Side-chain changes at the interface of a nanobody with ComN

The target is the Bacillus competence protein ComN, modelled with the sequence: MDKHPADLYKDHLKPFLLSKTEEFMVLGYDDIEIKELWSYLLNKKWKNKKDVQIHQLADDILTVKIGEFMNYATVESFKTSNLLDSPEGQDMLDELLK

The starting binder is a nanobody (VHH) with the sequence: EVQLVESGGGLVQPGGSLRLSCAASGFTFSSYHMSWVRQAPGKGLEWIGRISYDGSANYNPSLQSLVTISRDNSKNTLYLQMNSLRAEDTATYYCARSSSSSSPRLAYWGQGTTVTVSS

The two are predicted to dock like this:
């Protein structure tokens, strides 16, 4: 997919993205960037979302749970890690694709 | 080269406790955030938590009451203490080194140690 429908609203949603990263900072997660949060929203939370309304997108941003975001970030880290060159890493990848 | 070797896994009964270790080498251990991640059979990866270089830790809220992460920089060792273990905690547990940048990226992973919770 070249573009997600929500990408048309990213600039309008930026204040909500900033607010969410600040919330994460207060919780002790000072290394979360907007691009990573946006990637999580597009590829996980809104993966199959076809109808976009800006107020729904804003609400979705504000209700992101840190544990689910960090699970996503961990999977993305694994895909670019040294572990994929091993039998154990290939088994982990096979489990993730289920 | 960066090496991370987990140990301490094994069979444990429900309600039991277990402490995992991760021996680090090939980098200045005290300069990096470290993380624990697990994967249950047939499941995706679950981030457990991380500990910054200064010893402060943050946890996945779903696991916070179960786990404690600590580090001993003089021994280049990361620890995961798990208590009140349940069958669903059966998994392979990995330690990983975070990037030195402001990112949740986990660039280097160990090979894992397997914990089985069963009577």
């Amino acid at each position: 997919m070249d573009k997600h429908p929500a990408d048309l609203y990213k600039d309008h949603l930026k204040p909500f993205l900033l607010s969410k990263t600040e919330e994460f900072m207060v919780l002790g997660y000072d290394d979360i960037e907007i691009k990573e949060l946006w990637s999580y929203l597009l590829n996980k939370k809104w993966k199959n979302k076809k109808d976009v309304q800006i107020h729904q997108l804003a609400d979705d941003i504000l209700t992101v749970k840190i544990g689910e975001f960090m699970n996503y970030a961990t999977v993305e880290s694994f895909k670019t890690s040294n572990l994929l060159d091993s039998p154990e890493g290939q088994d982990m990848l096979d489990e993730l694709l289920k | 080269e960066v090496q991370l070797v987990e140990s301490g896994g094994g069979l444990v009964q429900p309600g039991g406790s277990l402490r995992l270790s991760c021996a680090a080498s090939g980098f200045t251990f005290s300069s990096y955030h470290m993380s624990w991640v697990r994967q249950a059979p047939g499941k995706g990866l679950e981030w457990i938590g991380r500990i910054s270089y200064d010893g402060s830790a943050n946890y996945n809220p779903s696991l916070q009451s179960l786990v404690t992460i600590s580090r001993d920089n003089s021994k280049n060792t990361l620890y995961l203490q798990m208590n009140s273990l349940r069958a669903e905690d059966t998994a392979t547990y990995y330690c990983a080194r975070s990037s030195s940048s402001s990112s949740p990226r986990l660039a280097y992973w160990g090979q894992g140690t397997t914990v089985t919770v069963s009577s």

Residues are numbered sequentially along each chain, not by an antibody scheme. All structures and effects on binding described here are computed predictions, and none is an experimental observation.

The site on ComN has two parts. A largely helical surface, including M70, T74, V75, S77, F78, N82, L83, M92 and L96, meets the binder's framework residues V37, L45, W47, Y94 and W109, along with L106 of CDR3. Beside it, target residues L27 to E36 form a stretch, much of it loop, that presents the aromatic Y29 and the acidic D31 and E36 to CDR2 and CDR3. Each design is made from, and compared with, the best sequence up to that point, called the parent sequence.

1. The change L106→Q, in CDR3, is predicted to weaken binding. In the parent sequence, leucine rests against target S77 and hydrogen-bonds to it through the backbone. With glutamine the binder cannot be placed reliably on the target, so its new contacts are unknown. One inference is that a polar amide replaces the leucine's nonpolar packing poorly. L106 is retained.

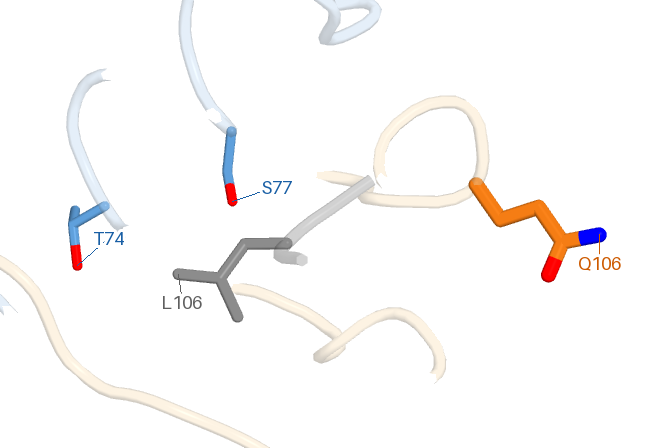
L106→Q is overlaid on the parent's pose, with the old side chain in gray, the new one in orange and target T74 and S77 in blue. Dashes in these pictures mark polar contacts in a single prediction; only those that persist from model to model count as bonds in the text.

2. S103→N, also in CDR3, is predicted to be tolerated, with no clear gain. The serine's hydrogen bond to target E36 gives way to glancing contact with target D31, E33 and E36, while binder N60 gains a hydrogen bond to target N71. The loss and the gain may offset each other, and the parent sequence stands.

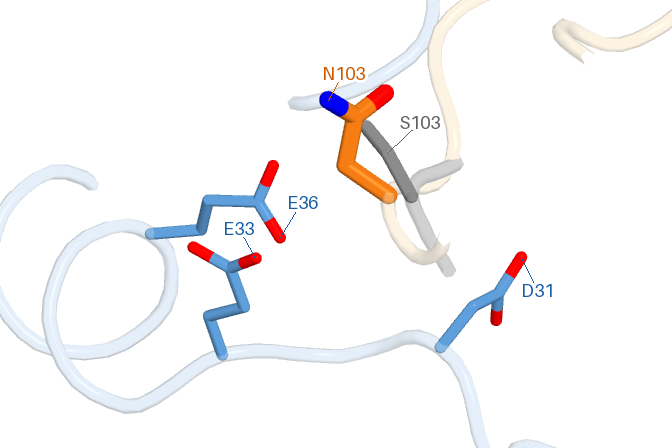
S103→N is shown with target D31, E33 and E36.

3. With Y108→R, at the end of CDR3, predicted binding is essentially unchanged. Tyrosine lies against target N82, which arginine only grazes. Binder W109 also loses its backbone hydrogen bond to that residue, while binder P104 gains contact with target F69. The aromatic ring appears dispensable, but the change is not kept.

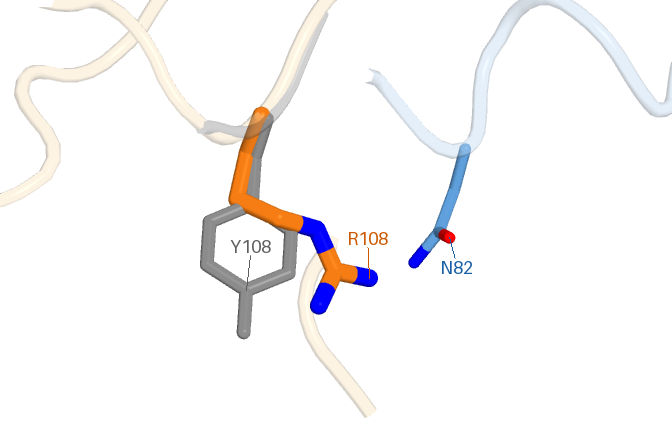
Y108→R is shown beside target N82.

4. The design carrying R50→T/L106→K is predicted to bind more weakly. It removes both the CDR2 arginine that forms a salt bridge with target D31 and the leucine that lies on target S77, and it yields no dependable model of the complex. Threonine cannot supply the positive charge, and lysine puts a charge where a nonpolar group sat. Either could be responsible, and neither is carried forward.

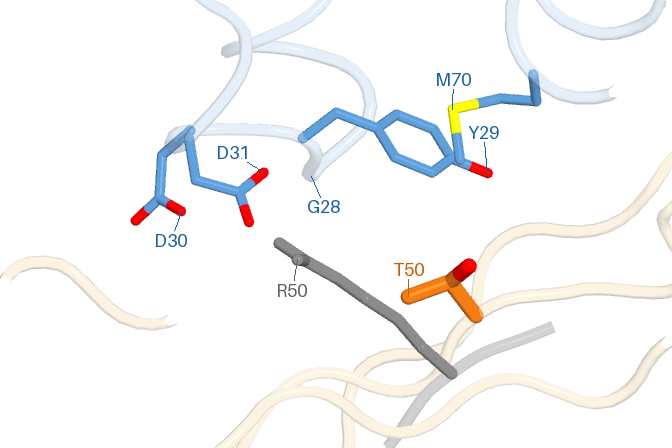
R50→T is shown with target G28, Y29, D30, D31 and M70.

5. L106→S is predicted to impair binding severely. No trustworthy arrangement of the two chains emerges, so the fate of the contacts with target S77 cannot be followed. Serine, like glutamine, has the backbone needed for the hydrogen bond, which suggests that the leucine side chain itself matters. Being small as well as polar, serine may preserve even less of its packing. Leucine stays.

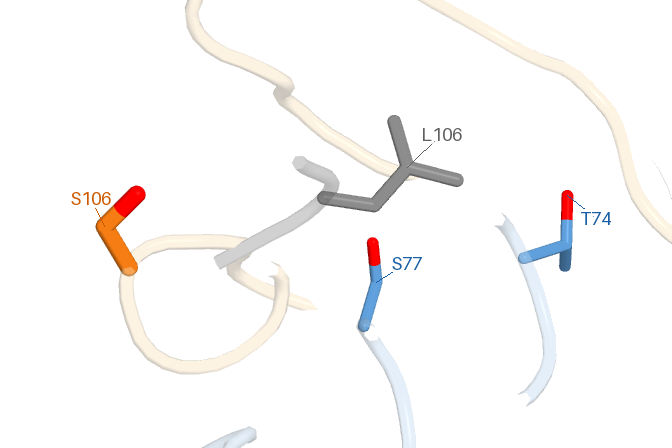
L106→S is superimposed on the parent's pose, with target T74 and S77.

6. In CDR2, Y59→L is predicted to leave binding much as it was. The backbone hydrogen bond from this position to target Y29 fades to a marginal contact, and binder P104 shifts from target E36 to D31. Since the tyrosine engages the target through its main chain, its ring probably contributes little. The parent sequence is unchanged.

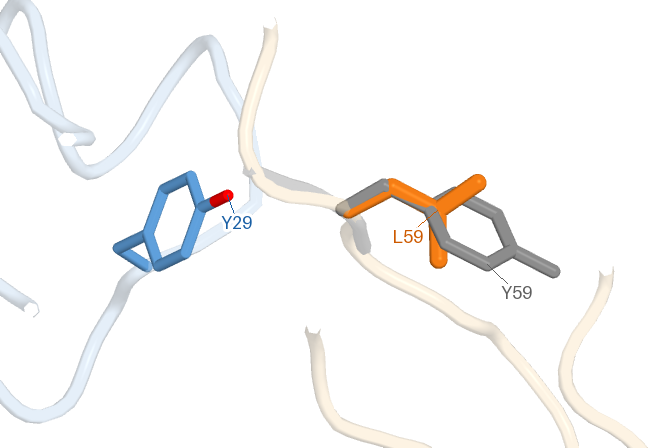
Y59→L is shown near target Y29.

7. The CDR3 change R105→F is predicted to be neutral. Arginine only brushes target S77 and T80, whereas phenylalanine settles against target E36 and A73, and binder P104 adds contacts with target D31, I32 and F69. However, binder L45, P61 and W109 lose contact with target T74, I66 and M92, respectively. Closer packing by the loop seems to come at the framework's expense, and the change is not adopted.

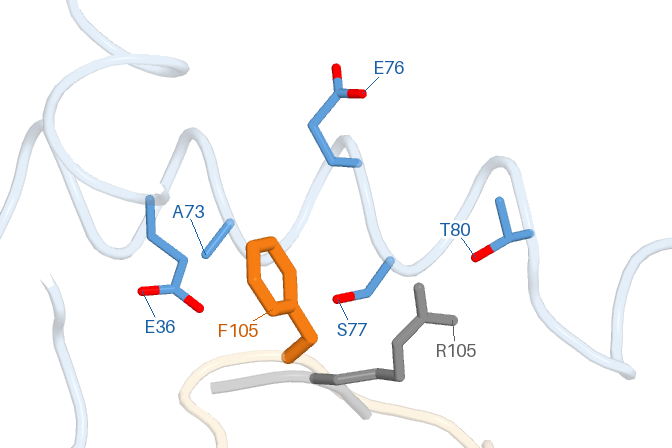
R105→F is shown with target E36, A73, E76, S77 and T80.

8. At the neighbouring position, P104→I is predicted to strengthen binding. Proline contacts target E36, M70 and A73; isoleucine keeps E36 and exchanges the other two for target D31 and F69. Its branched hydrocarbon may fit well against the aromatic ring and the carbon portions of the acidic side chains, and removing proline also frees the loop's backbone. Contacts alone are an incomplete explanation, since proline reaches the same residues in design 7 without predicted benefit. This design becomes the parent sequence.

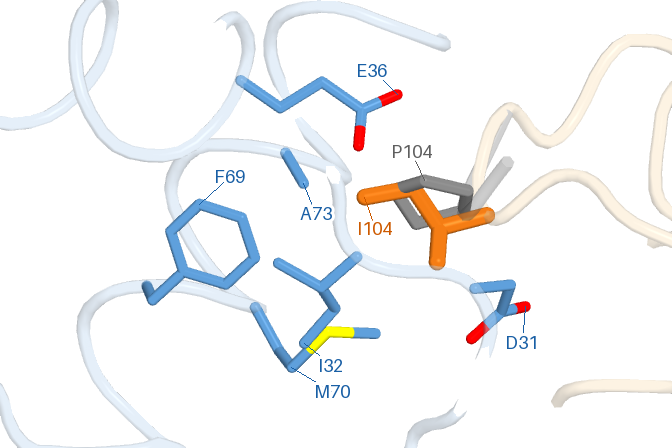
P104→I is shown among target D31, I32, E36, F69, M70 and A73.

9. R105→T is predicted to be tolerated without improving binding. In the new parent sequence, R105 hydrogen-bonds to both the backbone and the side chain of target T80. The shorter threonine gives up those bonds and leans on target S77. Taken with the phenylalanine result, this suggests a permissive position. Arginine is retained.

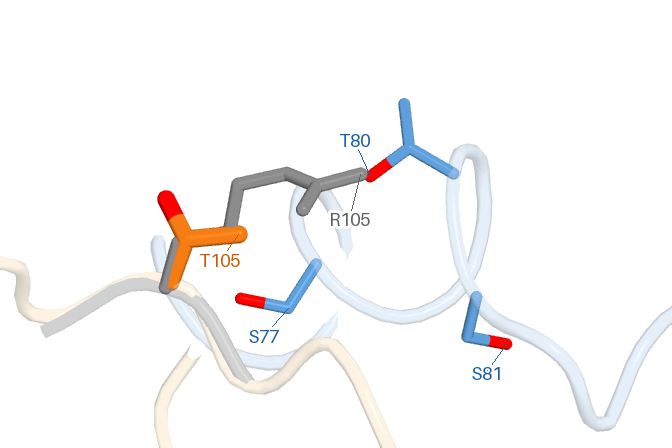
R105→T is shown with target S77, T80 and S81.

10. Predicted binding does not shift appreciably with S102→Q, in CDR3. Serine makes only fleeting contact with target D31, and glutamine does the same despite its longer reach. The added amide finds no steady partner on the target, and the change is set aside.

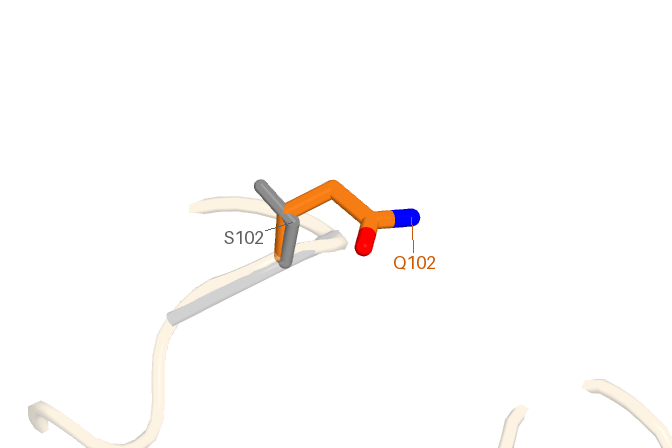
S102→Q is shown with no target residue close enough to be drawn.

11. S102→I is predicted to make little difference to binding. Isoleucine, like the parent's serine, remains at the fringe of target D31. The similar results for polar and nonpolar replacements imply that this side chain lies largely outside the interface. Serine remains.

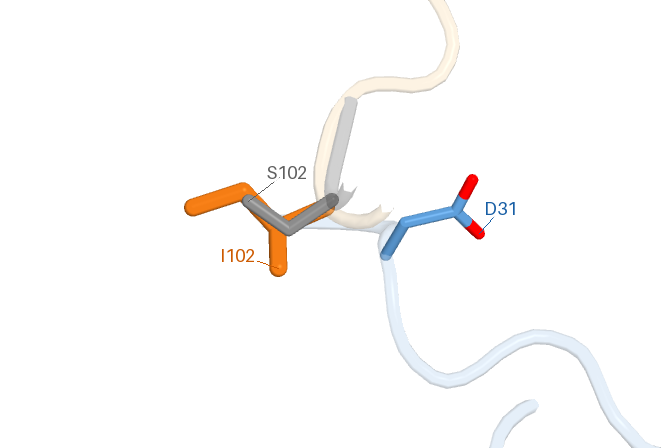
S102→I is shown with target D31.

12. The pair R50→H/I104→N is predicted to be strongly damaging. In the parent sequence, R50 forms a salt bridge with target D31 and a hydrogen bond to the backbone of target G28, while I104 lies against target D31, E36 and F69. The new design has no reliably modelled binding position. Histidine is shorter than arginine and mostly uncharged, and asparagine is polar, so the hold on the acidic stretch may fail at both points. The two effects cannot be separated, and both changes are discarded.

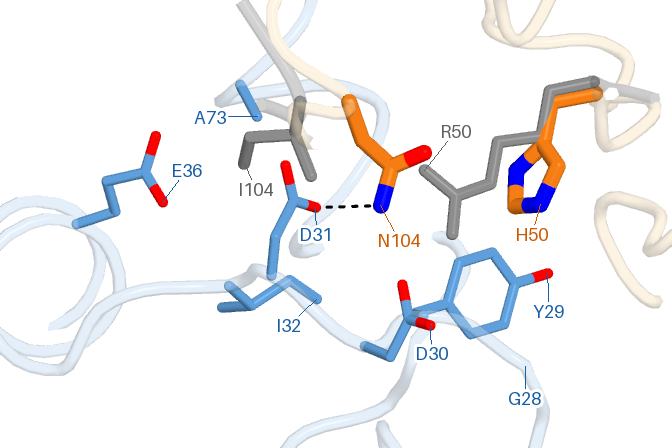
R50→H/I104→N is shown with target G28 to I32, E36 and A73.

13. The design with N58→R, in CDR2, is predicted to bind about as tightly as the parent sequence. Asparagine hydrogen-bonds to the backbone of target L27 and rests on target Y29; arginine loses the bond but lies along target G28 and Y29. Binder N60, S103 and I104 gain hydrogen bonds to target N71, D31 and S77, respectively, while a backbone bond between binder A107 and target N82 disappears. These rearrangements apparently balance, and N58 is kept.

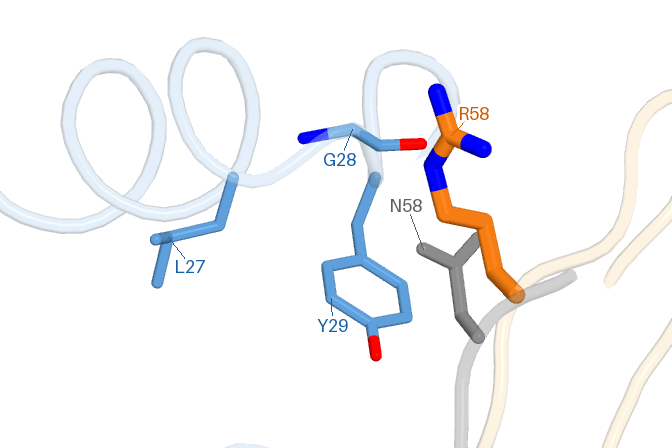
N58→R is shown beside target L27, G28 and Y29.

14. Y59→V is predicted to be neutral. In the current parent sequence the tyrosine only skims target Y29, as does the valine that replaces it. This agrees with the leucine result, suggesting that the interface needs no aromatic ring here. The change is not carried forward.

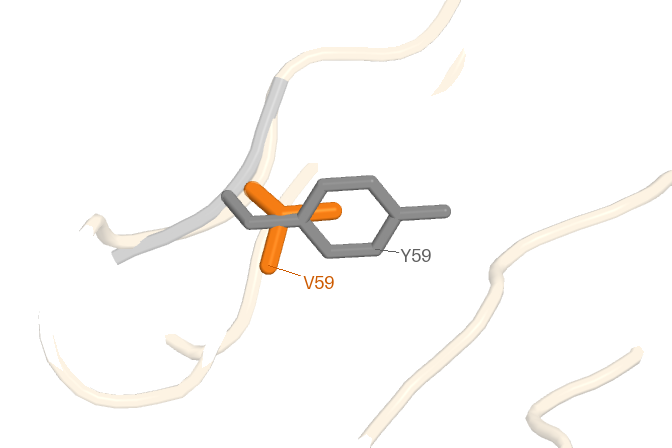
Y59→V is shown without target residues, none being near enough to draw.

15. Together, R50→S/L106→N are predicted to weaken binding. Serine loses the arginine's bonds to target G28 and D31, and asparagine keeps the backbone hydrogen bond to target S77 but not the leucine's packing. Binder I104 leaves target D31 and E36, and binder N58 loses its bond to target L27. New interactions evidently do not compensate: binder R105 forms a salt bridge with target E36 and bonds to the backbone of target D31, and the I104 backbone bonds to target S77. The result fits a role for both original side chains without isolating either, and both are retained.

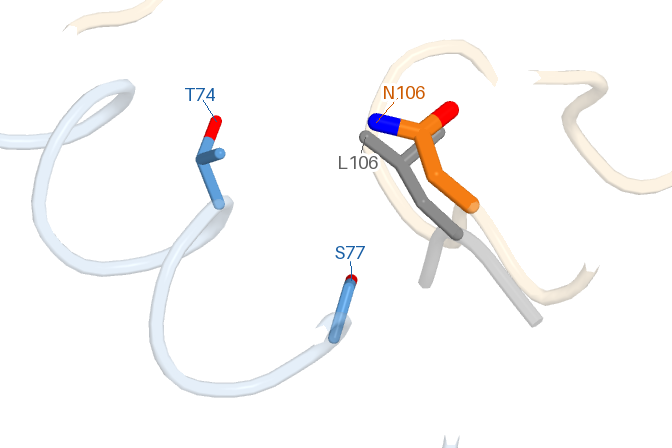
L106→N is shown with target T74 and S77.

16. N58→D is predicted to impair binding. Aspartate stays against target Y29 and hydrogen-bonds to it in place of target L27. Binder W47, R50 and I104 gain contact with target G67, Y29 and M70, respectively, but R50 loses its salt bridge to target D31, and I104 parts from target D31 and E36. A negative charge may sit poorly near this acidic stretch, or compete for R50, which would explain why neutral asparagine and positive arginine both fare better. The parent sequence stands.

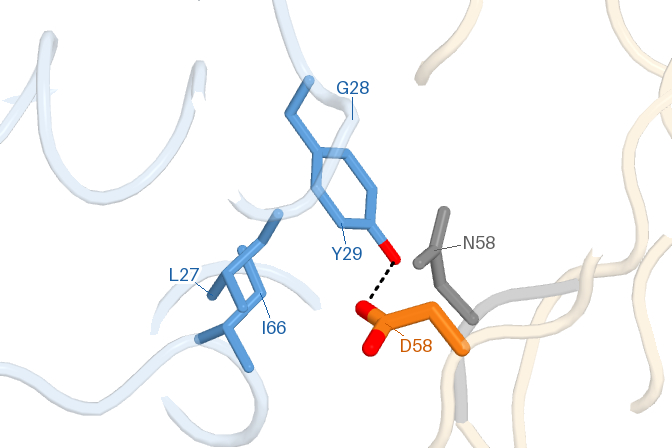
N58→D is shown with target L27, G28, Y29 and I66.

17. In CDR1, H33→Y is predicted to be advantageous. Histidine makes slight contact with target D31, and tyrosine has no persistent contact with the target at all. Elsewhere, binder R50 comes to lie against target Y29, and binder N58 loses its hydrogen bond to target L27. The contacts do not readily explain the gain, although the larger ring may help to position neighbouring binder residues. Y33 joins I104 in the parent sequence.

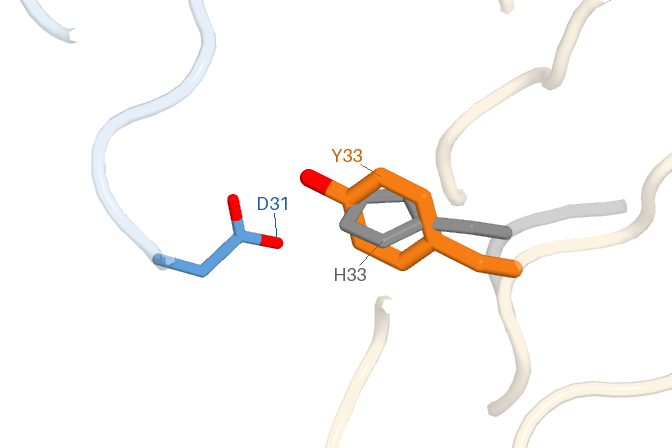
H33→Y is shown with target D31.

18. With the CDR2 changes S52→K/D54→S, the nanobody is predicted to bind more tightly. Neither original residue engages the target consistently, nor does the new serine, but lysine reaches the backbone of target G28 and forms a hydrogen bond there as binder R50 gives up its own. Binder W47 gains packing against target N71, and binder L45 loses contact with target T74. Both changes make CDR2 more positive, which plausibly suits target D30 and D31, so neither can take the credit alone. Both are kept.

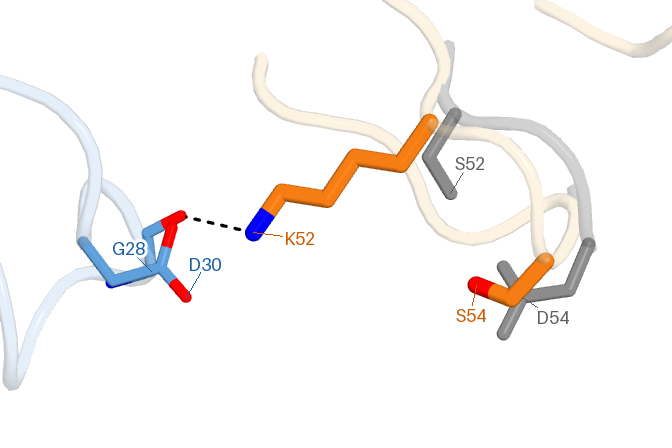
S52→K/D54→S is shown with target G28 and D30.

The best design overall carries H33→Y/S52→K/D54→S/P104→I. Its interface is modelled with confidence, and it is predicted to bind much more tightly than the starting nanobody. Its sequence is: EVQLVESGGGLVQPGGSLRLSCAASGFTFSSYYMSWVRQAPGKGLEWIGRIKYSGSANYNPSLQSLVTISRDNSKNTLYLQMNSLRAEDTATYYCARSSSSSSIRLAYWGQGTTVTVSS

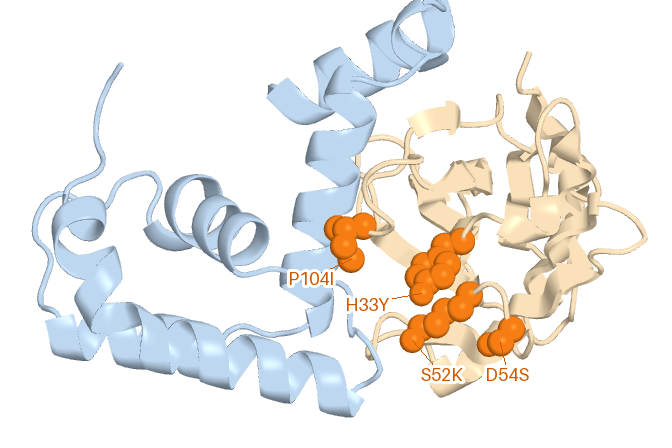
The whole final complex is shown with the target in pale blue, the binder in pale orange and the side chains of H33→Y/S52→K/D54→S/P104→I as orange spheres.

The predictions favor a binder that covers the helical surface of ComN with nonpolar and aromatic side chains. Binder V37, L45, Y94 and W109 together cover target T74, V75, F78, L83, M92 and L96, while binder W47 spans target Y29, M70 and N71, and binder P61 meets target I66. These framework positions are never varied, so the case for them rests on modelled contacts alone. In CDR3, the preference is for leucine at 106, against target S77, and for isoleucine over proline at 104, beside target D31.

Opposite the acidic stretch, the predictions favor a positively charged CDR2, with R50 paired to target D31 and with K52, accompanied by S54, reaching the backbone of target G28. Binder position 58 accepts asparagine or arginine against target Y29, and tyrosine is preferred to histidine at binder position 33, probably for indirect reasons. Binder positions 59, 102, 103, 105 and 108 tolerate the replacements tried, without predicted gain. The predictions argue against polar residues at 106 and aspartate at 58. They also caution against replacing R50 or making position 104 polar, although those changes are seen only in combination.